Designing a minibinder against an acylphosphatase

The target was an acylphosphatase from an unclassified member of Candidatus Riflebacteria, and the starting design was a helical minibinder of 91 residues. The structures and binding outcomes described here all came from computation, and none from experiment.

Target sequence: MAENELIRIRLLVRGRVQGVGFRRFVWRVAQSLPIGGWVKNQPEGSVEIEACGAIGHIGHFISDVRAGSFLSRVDEIEELRREKLNQMPDAVFEIR

Starting design: RRRRRRRRREEAEEFYRIRRRWTRRLGEREYRLALSIIALVEEAAEEFGLSRREARRYFRELLRDFSPEERRDFFSLYLEYEAIEERFRRQ

Structure prediction before any mutation:
Amino acid sequence: MAENELIRIRLLVRGRVQGVGFRRFVWRVAQSLPIGGWVKNQPEGSVEIEACGAIGHIGHFISDVRAGSFLSRVDEIEELRREKLNQMPDAVFEIR
Amino acid sequence: RRRRRRRRREEAEEFYRIRRRWTRRLGEREYRLALSIIALVEEAAEEFGLSRREARRYFRELLRDFSPEERRDFFSLYLEYEAIEERFRRQ
Repeated sequence: MAENELIRIRLLVRGRVQGVGFRRFVWRVAQSLPIGGWVKNQPEGSVEIEACGAIGHIGHFISDVRAGSFLSRVDEIEELRREKLNQMPDAVFEIR
Repeated sequence: RRRRRRRRREEAEEFYRIRRRWTRRLGEREYRLALSIIALVEEAAEEFGLSRREARRYFRELLRDFSPEERRDFFSLYLEYEAIEERFRRQ
């Protein structure tokens, strides 16, 4: 896909990612990129993310998430689904 | 509705400018580190009801083993984020 193409991607992040400021870190990273979506803790200890934006920006976002935050450890990022978008949704990135 | 969307866009543009400027100054790795410490302090402030002064103090305490230059740069970045949050806080 071209780097300008818009996508919606769903990710599941595993590791030491709850209770360590990770969701807020993801939210802060997202604010510095032209992306929308959300981040949410899952009951089993993982963090689920939805991100919408240009593929190039989504790639940068995923790179930052994989690097992790000060106290976190990202062991795995699983792509749950991906779909092409025709236009950017009018949504800010939220913590859920 | 239209005013809120425009205001959200304006806020996002401020964060884009901060990321570009500070990434150039610090590099991506150091910017990410600073951002993660900011996020940690913000989470603690919310959980424990910290005042602005208390949150700033906690931020500085987390940096006690960093170089003087890193402490100055990271705190400056924290203050910029704080200022944007205050500027665009609820209507």

The binder's second helix lay across the target's helical stretch from R24 to V29 and the neighboring loops around G21 and F70. Its first helix ran past target Q31 to P34 and reached V92, while its fourth helix met target R28. Each design below made one or two substitutions in the binder and was compared with the baseline, the best design up to that point.

1. Y16->Q and Y81->L replaced two tyrosines, the first lying against target S32, L33 and P34, the second against target R28. Predicted binding was essentially unchanged, and neither substitution was kept. Q16 touched only S32, while L81 still met R28, suggesting that neither aromatic ring was essential.

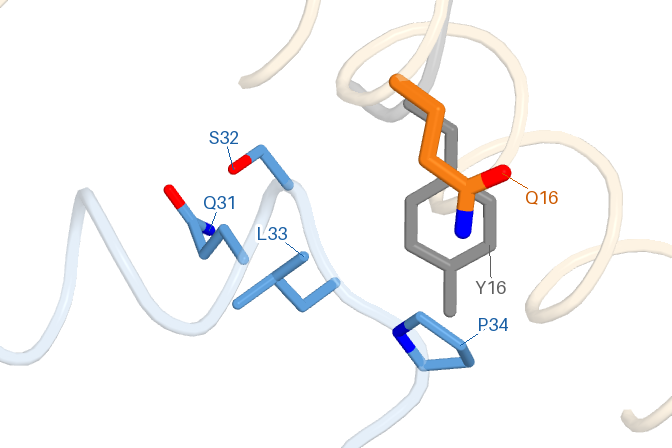
Y16->Q beside target Q31, S32, L33 and P34, with the old side chain in gray, the new one in orange and target residues in blue. The close-ups each come from a single predicted structure, whose polar contacts are dashed; the text follows the consensus of the predictions, so the two can differ.

2. R32->G removed a second-helix arginine that rested on target F25, D64 and A67 and formed a salt bridge with D64. Predicted affinity was far lower, and the binder could no longer be placed reliably on the target. Glycine offers neither packing surface nor a polar partner for D64, and it may also have loosened the helix.

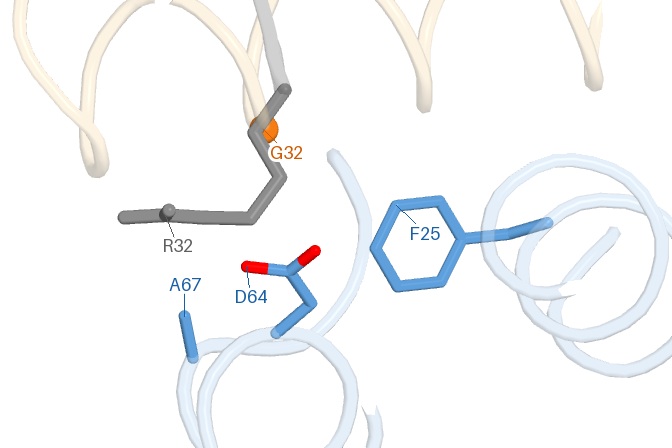
R32->G with target F25, D64 and A67.

3. A12->K lengthened a first-helix residue that had no consistent contact with the target. This design was a better predicted binder and became the baseline. K12 hydrogen-bonded to the backbone of target A30 and L33 and lay against Q31 and A91, although binder Y16 lost its packing with target S32. Backbone carbonyls are often exposed where a helix ends, and the lysine's positive tip probably found good partners there.

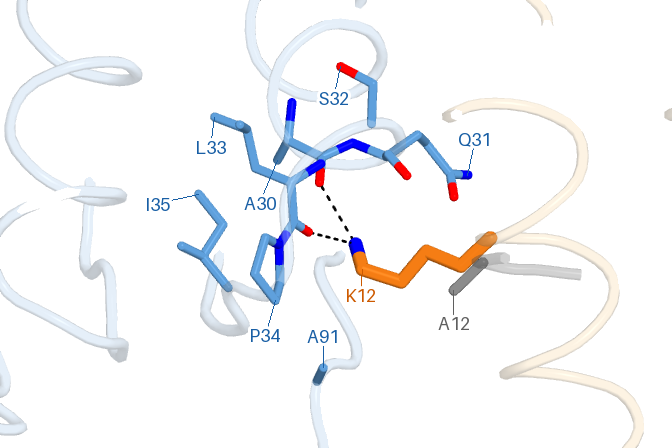
A12->K with target A30 through I35, and A91.

4. E85->D shortened a fourth-helix acid that both leaned on target R28 and formed a salt bridge with it. The substitution was predicted to strengthen binding and was carried forward. D85 kept the salt bridge without the packing, and binder F15 gained contact with target S32. The shorter side chain may have held the charge pair with less flexibility, though the contacts do not establish that.

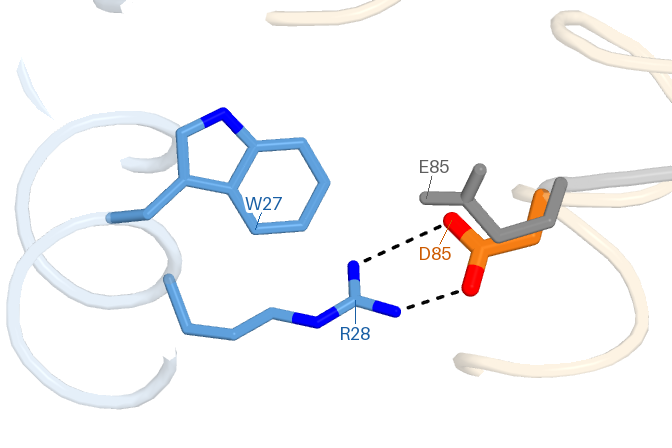
E85->D near target W27 and R28.

5. S36->M replaced a small second-helix residue that nestled among target F25, S69 and F70 and hydrogen-bonded to the F70 backbone. The design was predicted to bind much more weakly and was dropped. M36 touched F25, F70 and S72 but made no hydrogen bond, while binder Y16 regained contact with target S32 and L33. Methionine was probably too bulky for a spot where the helix ran so close to the target.

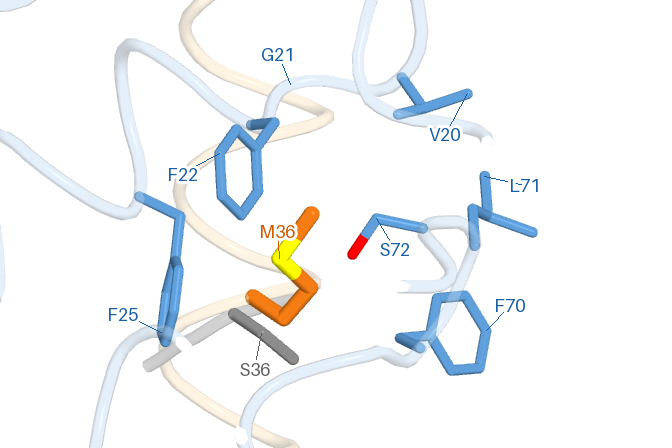
S36->M among target V20, G21, F22, F25, F70, L71 and S72.

6. A39->M enlarged an alanine that sat against target R24 and F25. Predicted binding was sharply reduced, and no dependable bound arrangement emerged. The likely reason is that the alanine's methyl group already filled the available space, so a longer side chain would push the helices apart.

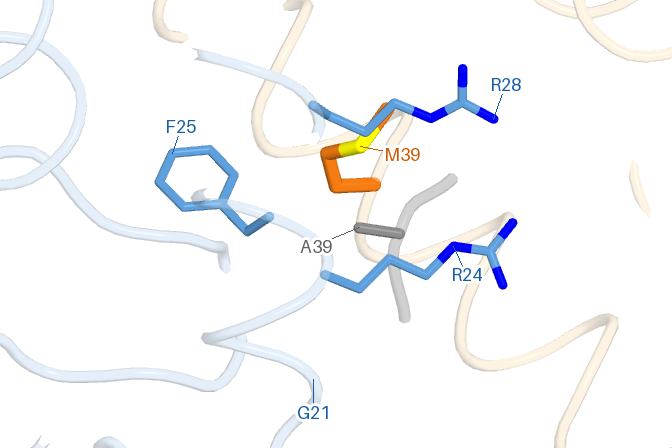
A39->M facing target G21, R24, F25 and R28.

7. E28->Q neutralized an acid close to the like charge of target D64, and L35->D replaced a leucine lying on target F25, R28 and V29. Together they made a far poorer predicted binder, whose position on the target was uncertain. Forcing a charge into a largely nonpolar contact is the more plausible cause, but neither substitution was tested alone.

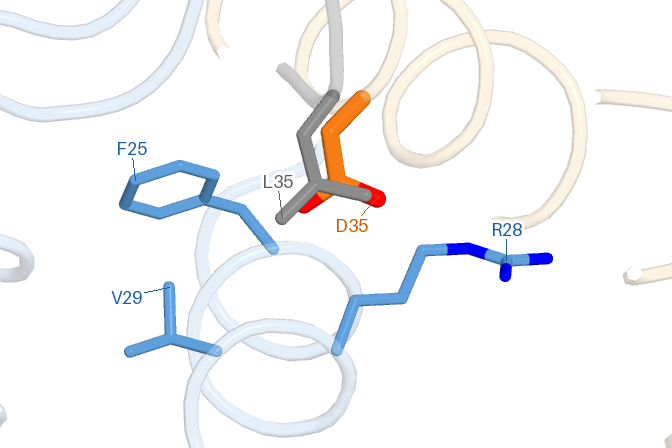
L35->D against target F25, R28 and V29.

8. E11->S shortened a first-helix glutamate that only grazed target Q31. Predicted affinity stayed about the same, as did the baseline. S11 made no lasting contact with the target, so the glutamate's glancing touch had probably contributed little.

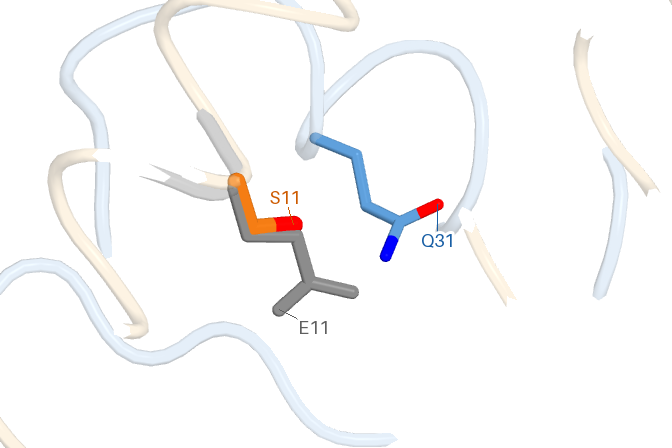
E11->S near target Q31.

9. E11->Q altered the same residue beside target Q31, while Y81->W enlarged the ring resting on target R28. The pair was predicted to weaken binding greatly and was discarded. Q11 had no stable contact, W81 still lay on R28, and binder E43 lost its packing against target G21. Since position 11 had tolerated serine and position 81 the smaller leucine, tryptophan's bulk is the likelier culprit, although this design did not isolate it.

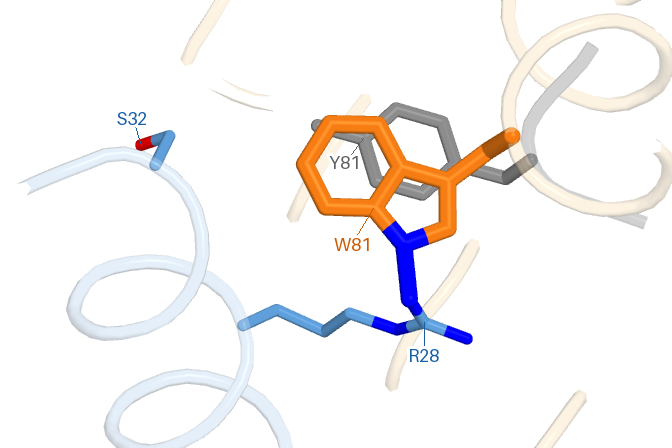
Y81->W beside target R28 and S32.

10. A39->L enlarged the alanine against target R24 and F25, and E43->T shortened a glutamate that touched target G21 and hydrogen-bonded to its backbone. Predicted affinity was much lower, with no trustworthy model of the complex. The result echoed methionine at position 39 and again suggested crowding, though threonine's shorter reach toward G21 could have added to the loss.

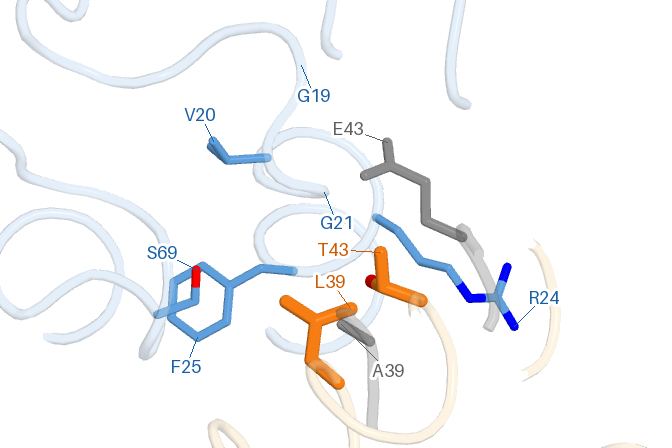
E43->T and A39->L with target G19, V20, G21, R24, F25 and S69.

11. R8->H replaced an arginine that, in the current baseline, formed a salt bridge with target D90 and lay against V92. There was no clear change in predicted binding, and the arginine stayed. H8 kept the V92 contact but not the salt bridge, which was probably worth little at this edge of the interface.

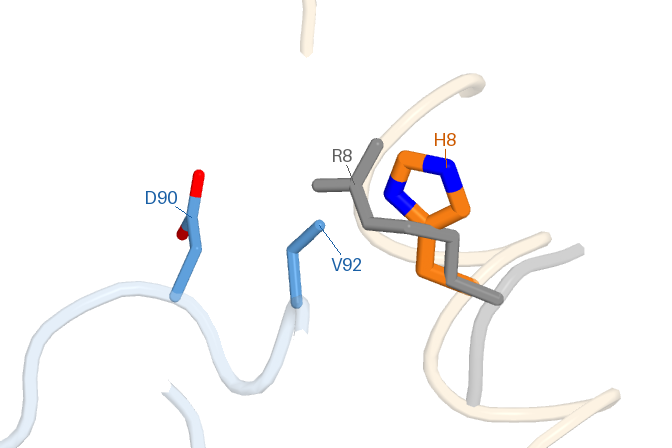
R8->H with target D90 and V92.

12. Y16->H changed a tyrosine that by now only brushed target S32, and S36->G removed the serine side chain set among target F25, S69 and F70. The design was predicted to bind more tightly, and both substitutions entered the baseline. H16 hydrogen-bonded to the backbone of target S32, while binder R19 lost its hydrogen bond to that residue. G36 touched its target neighbors only lightly and gave up the bond to F70. Either substitution could have driven the gain, but the results with glycine and methionine together suggest that small size mattered more at position 36 than the hydrogen bond did.

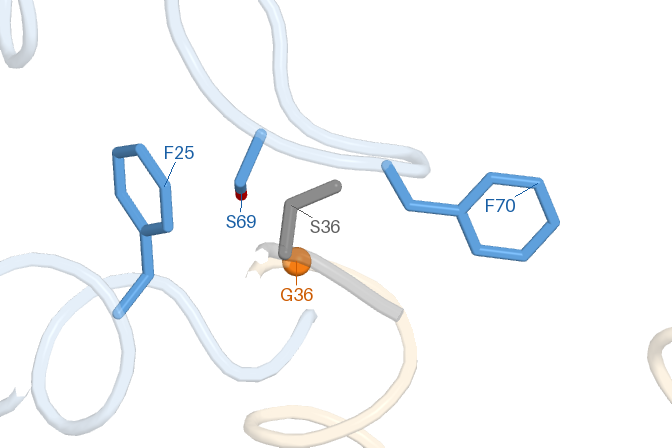
S36->G beside target F25, S69 and F70.

13. E42->D shortened a second-helix acid that lay against target R24 and formed a salt bridge with R28. Predicted binding was greatly reduced, so the glutamate was retained. D42 kept both interactions and binder R19 regained its bond to target S32, but binder L40 and E43 lost their packing against target V20 and G21, respectively. The local contacts do not explain so large a loss. Perhaps the helix shifted to let the shorter acid reach R28, at the expense of its fit to the G21 loop.

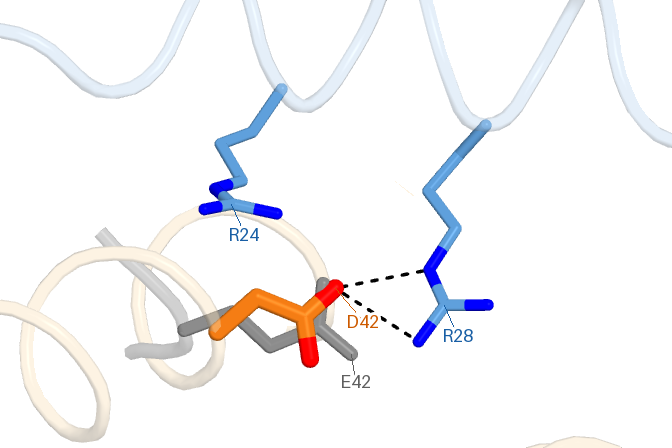
E42->D with target R24 and R28.

14. F15->H exchanged a nonpolar ring lying on target Q31 and S32 for a polar one. Predicted affinity was higher, making this the new baseline. H15 preserved both contacts and added a hydrogen bond to target R28. Elsewhere, binder K12 packed against target Q31, and binder D85 gained a salt bridge with target R24 as binder E46 lost its own. Histidine probably suited this polar patch because it offered both a flat surface and a hydrogen-bonding nitrogen.

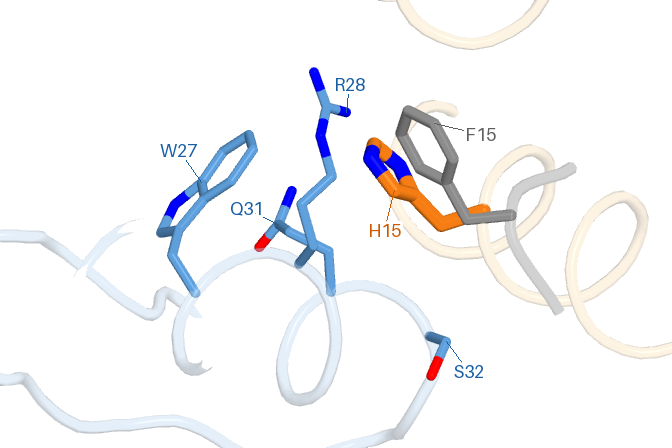
F15->H among target W27, R28, Q31 and S32.

15. R32->H replaced the arginine that now touched target D64 and A67 and still formed a salt bridge with D64. Predicted binding was about the same, and the substitution was not adopted. H32 lay against target F25 and D64 and hydrogen-bonded to the latter. Set beside the glycine result, this suggests that the position needed some bulk and a partner for D64, but not necessarily arginine.

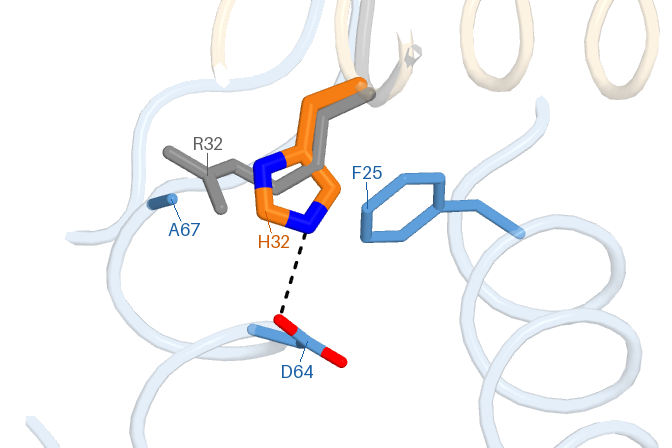
R32->H with target F25, D64 and A67.

16. R5->A removed an arginine near the binder's N terminus that formed a salt bridge with target D90. The design was a comparable predicted binder, and the baseline stood. A5 had no regular target contact, and binder R19 lost a hydrogen bond to target H60. As at position 8, pairing with D90 appeared dispensable, perhaps because water competes well for exposed charges.

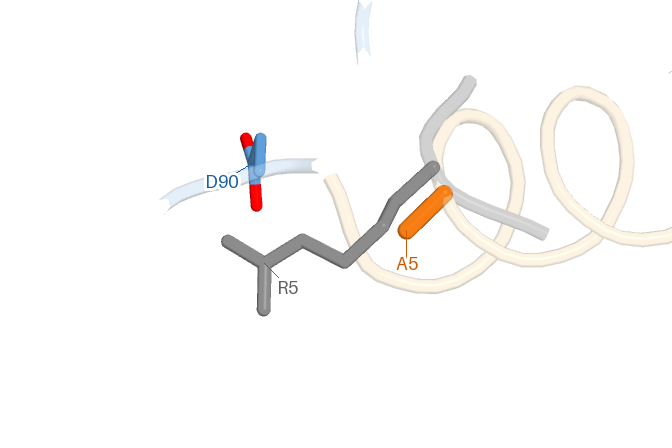
R5->A near target D90.

17. E11->M put a nonpolar side chain in place of the glutamate skimming target W27 and Q31. Predicted affinity hardly moved, and E11 remained. M11 made only faint contact with Q31, so the position probably sat too far out for a hydrophobic residue to bury useful surface.

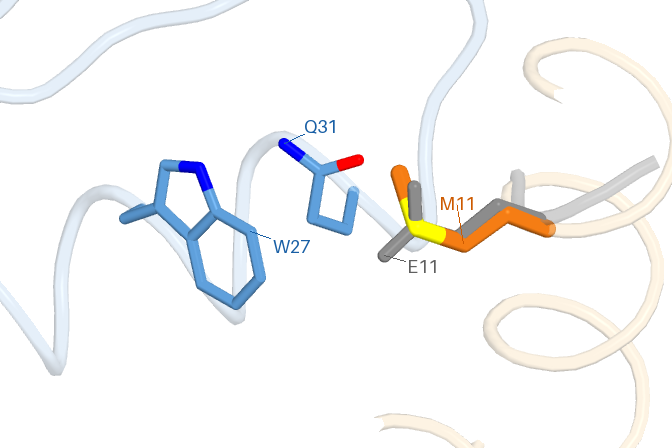
E11->M near target W27 and Q31.

18. R9->L replaced a first-helix arginine with no persistent target contact. The design was predicted to bind about as tightly as the baseline and was not kept. L9 also stayed clear of the target, which likely explains the result. Binder K12 traded its packing on target Q31 for a hydrogen bond to the A91 backbone.

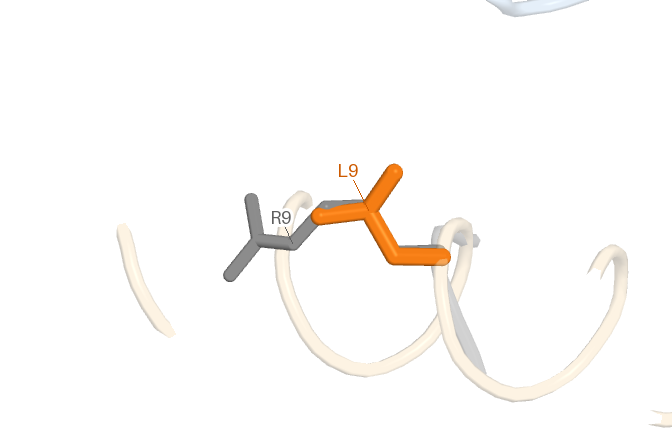
R9->L, with no target residue near enough to be drawn.

19. R5->A again removed the salt bridge to target D90, this time alongside I37->A, which trimmed an isoleucine resting on target F70. Predicted binding was effectively unchanged, and neither substitution was retained. A5 was disengaged and binder R19 lost its bond to target H60, as before. A37 still touched target F70, and binder L62 now met that ring too, possibly making up for the smaller side chain.

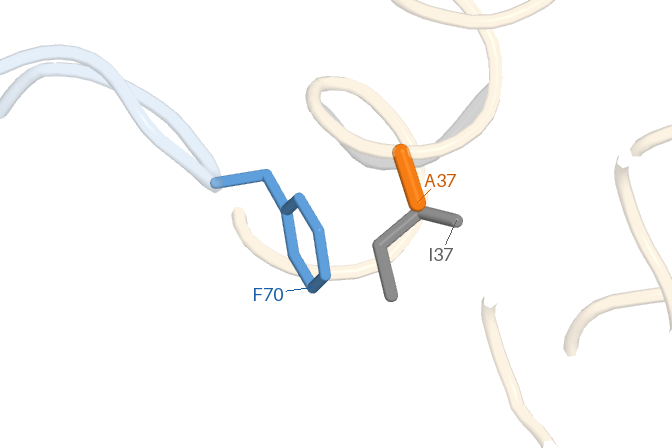
I37->A against target F70.

The best design overall was design 14, which carried A12->K, F15->H, Y16->H, S36->G and E85->D. It was a far better predicted binder than the starting design, and its interface was modelled with confidence.

Final design: RRRRRRRRREEKEEHHRIRRRWTRRLGEREYRLALGIIALVEEAAEEFGLSRREARRYFRELLRDFSPEERRDFFSLYLEYEAIDERFRRQ

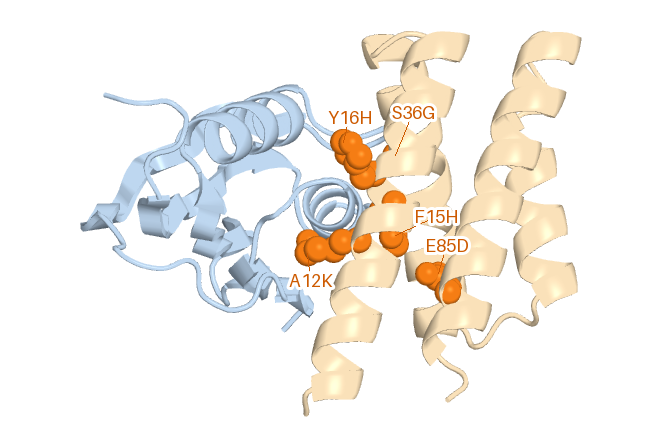
The whole final complex, with the target in pale blue, the binder in pale orange and side chains that differ from the start as orange spheres.

The predictions favor a binder whose second helix fits closely against target R24, F25 and the loops at G21 and F70. That means small residues at binder positions 36 and 39, here glycine and alanine, with nonpolar neighbors: L35 on target F25 and R28, and L33 and L40 around target F70. Position 32 appears to need a substantial side chain that can bond to target D64, either arginine or histidine.

Around that core, the predictions favor polar side chains of the proper reach. Target R24 and R28 were best served by glutamate at binder position 42 and aspartate at 85, while binder E43 bonded to the G21 backbone. On the first helix, lysine at 12 and histidine at 15 each improved predicted binding near the end of the target's helix, and histidine at 16 was part of a favorable pair. Binder positions 5, 8, 9, 11 and 37 tolerated change.

The predictions argue against bulk at 36 or 39, glycine at 32 and a shorter acid at 42. Aspartate at 35, threonine at 43 and tryptophan at 81 also warrant caution, though each was seen only alongside another substitution.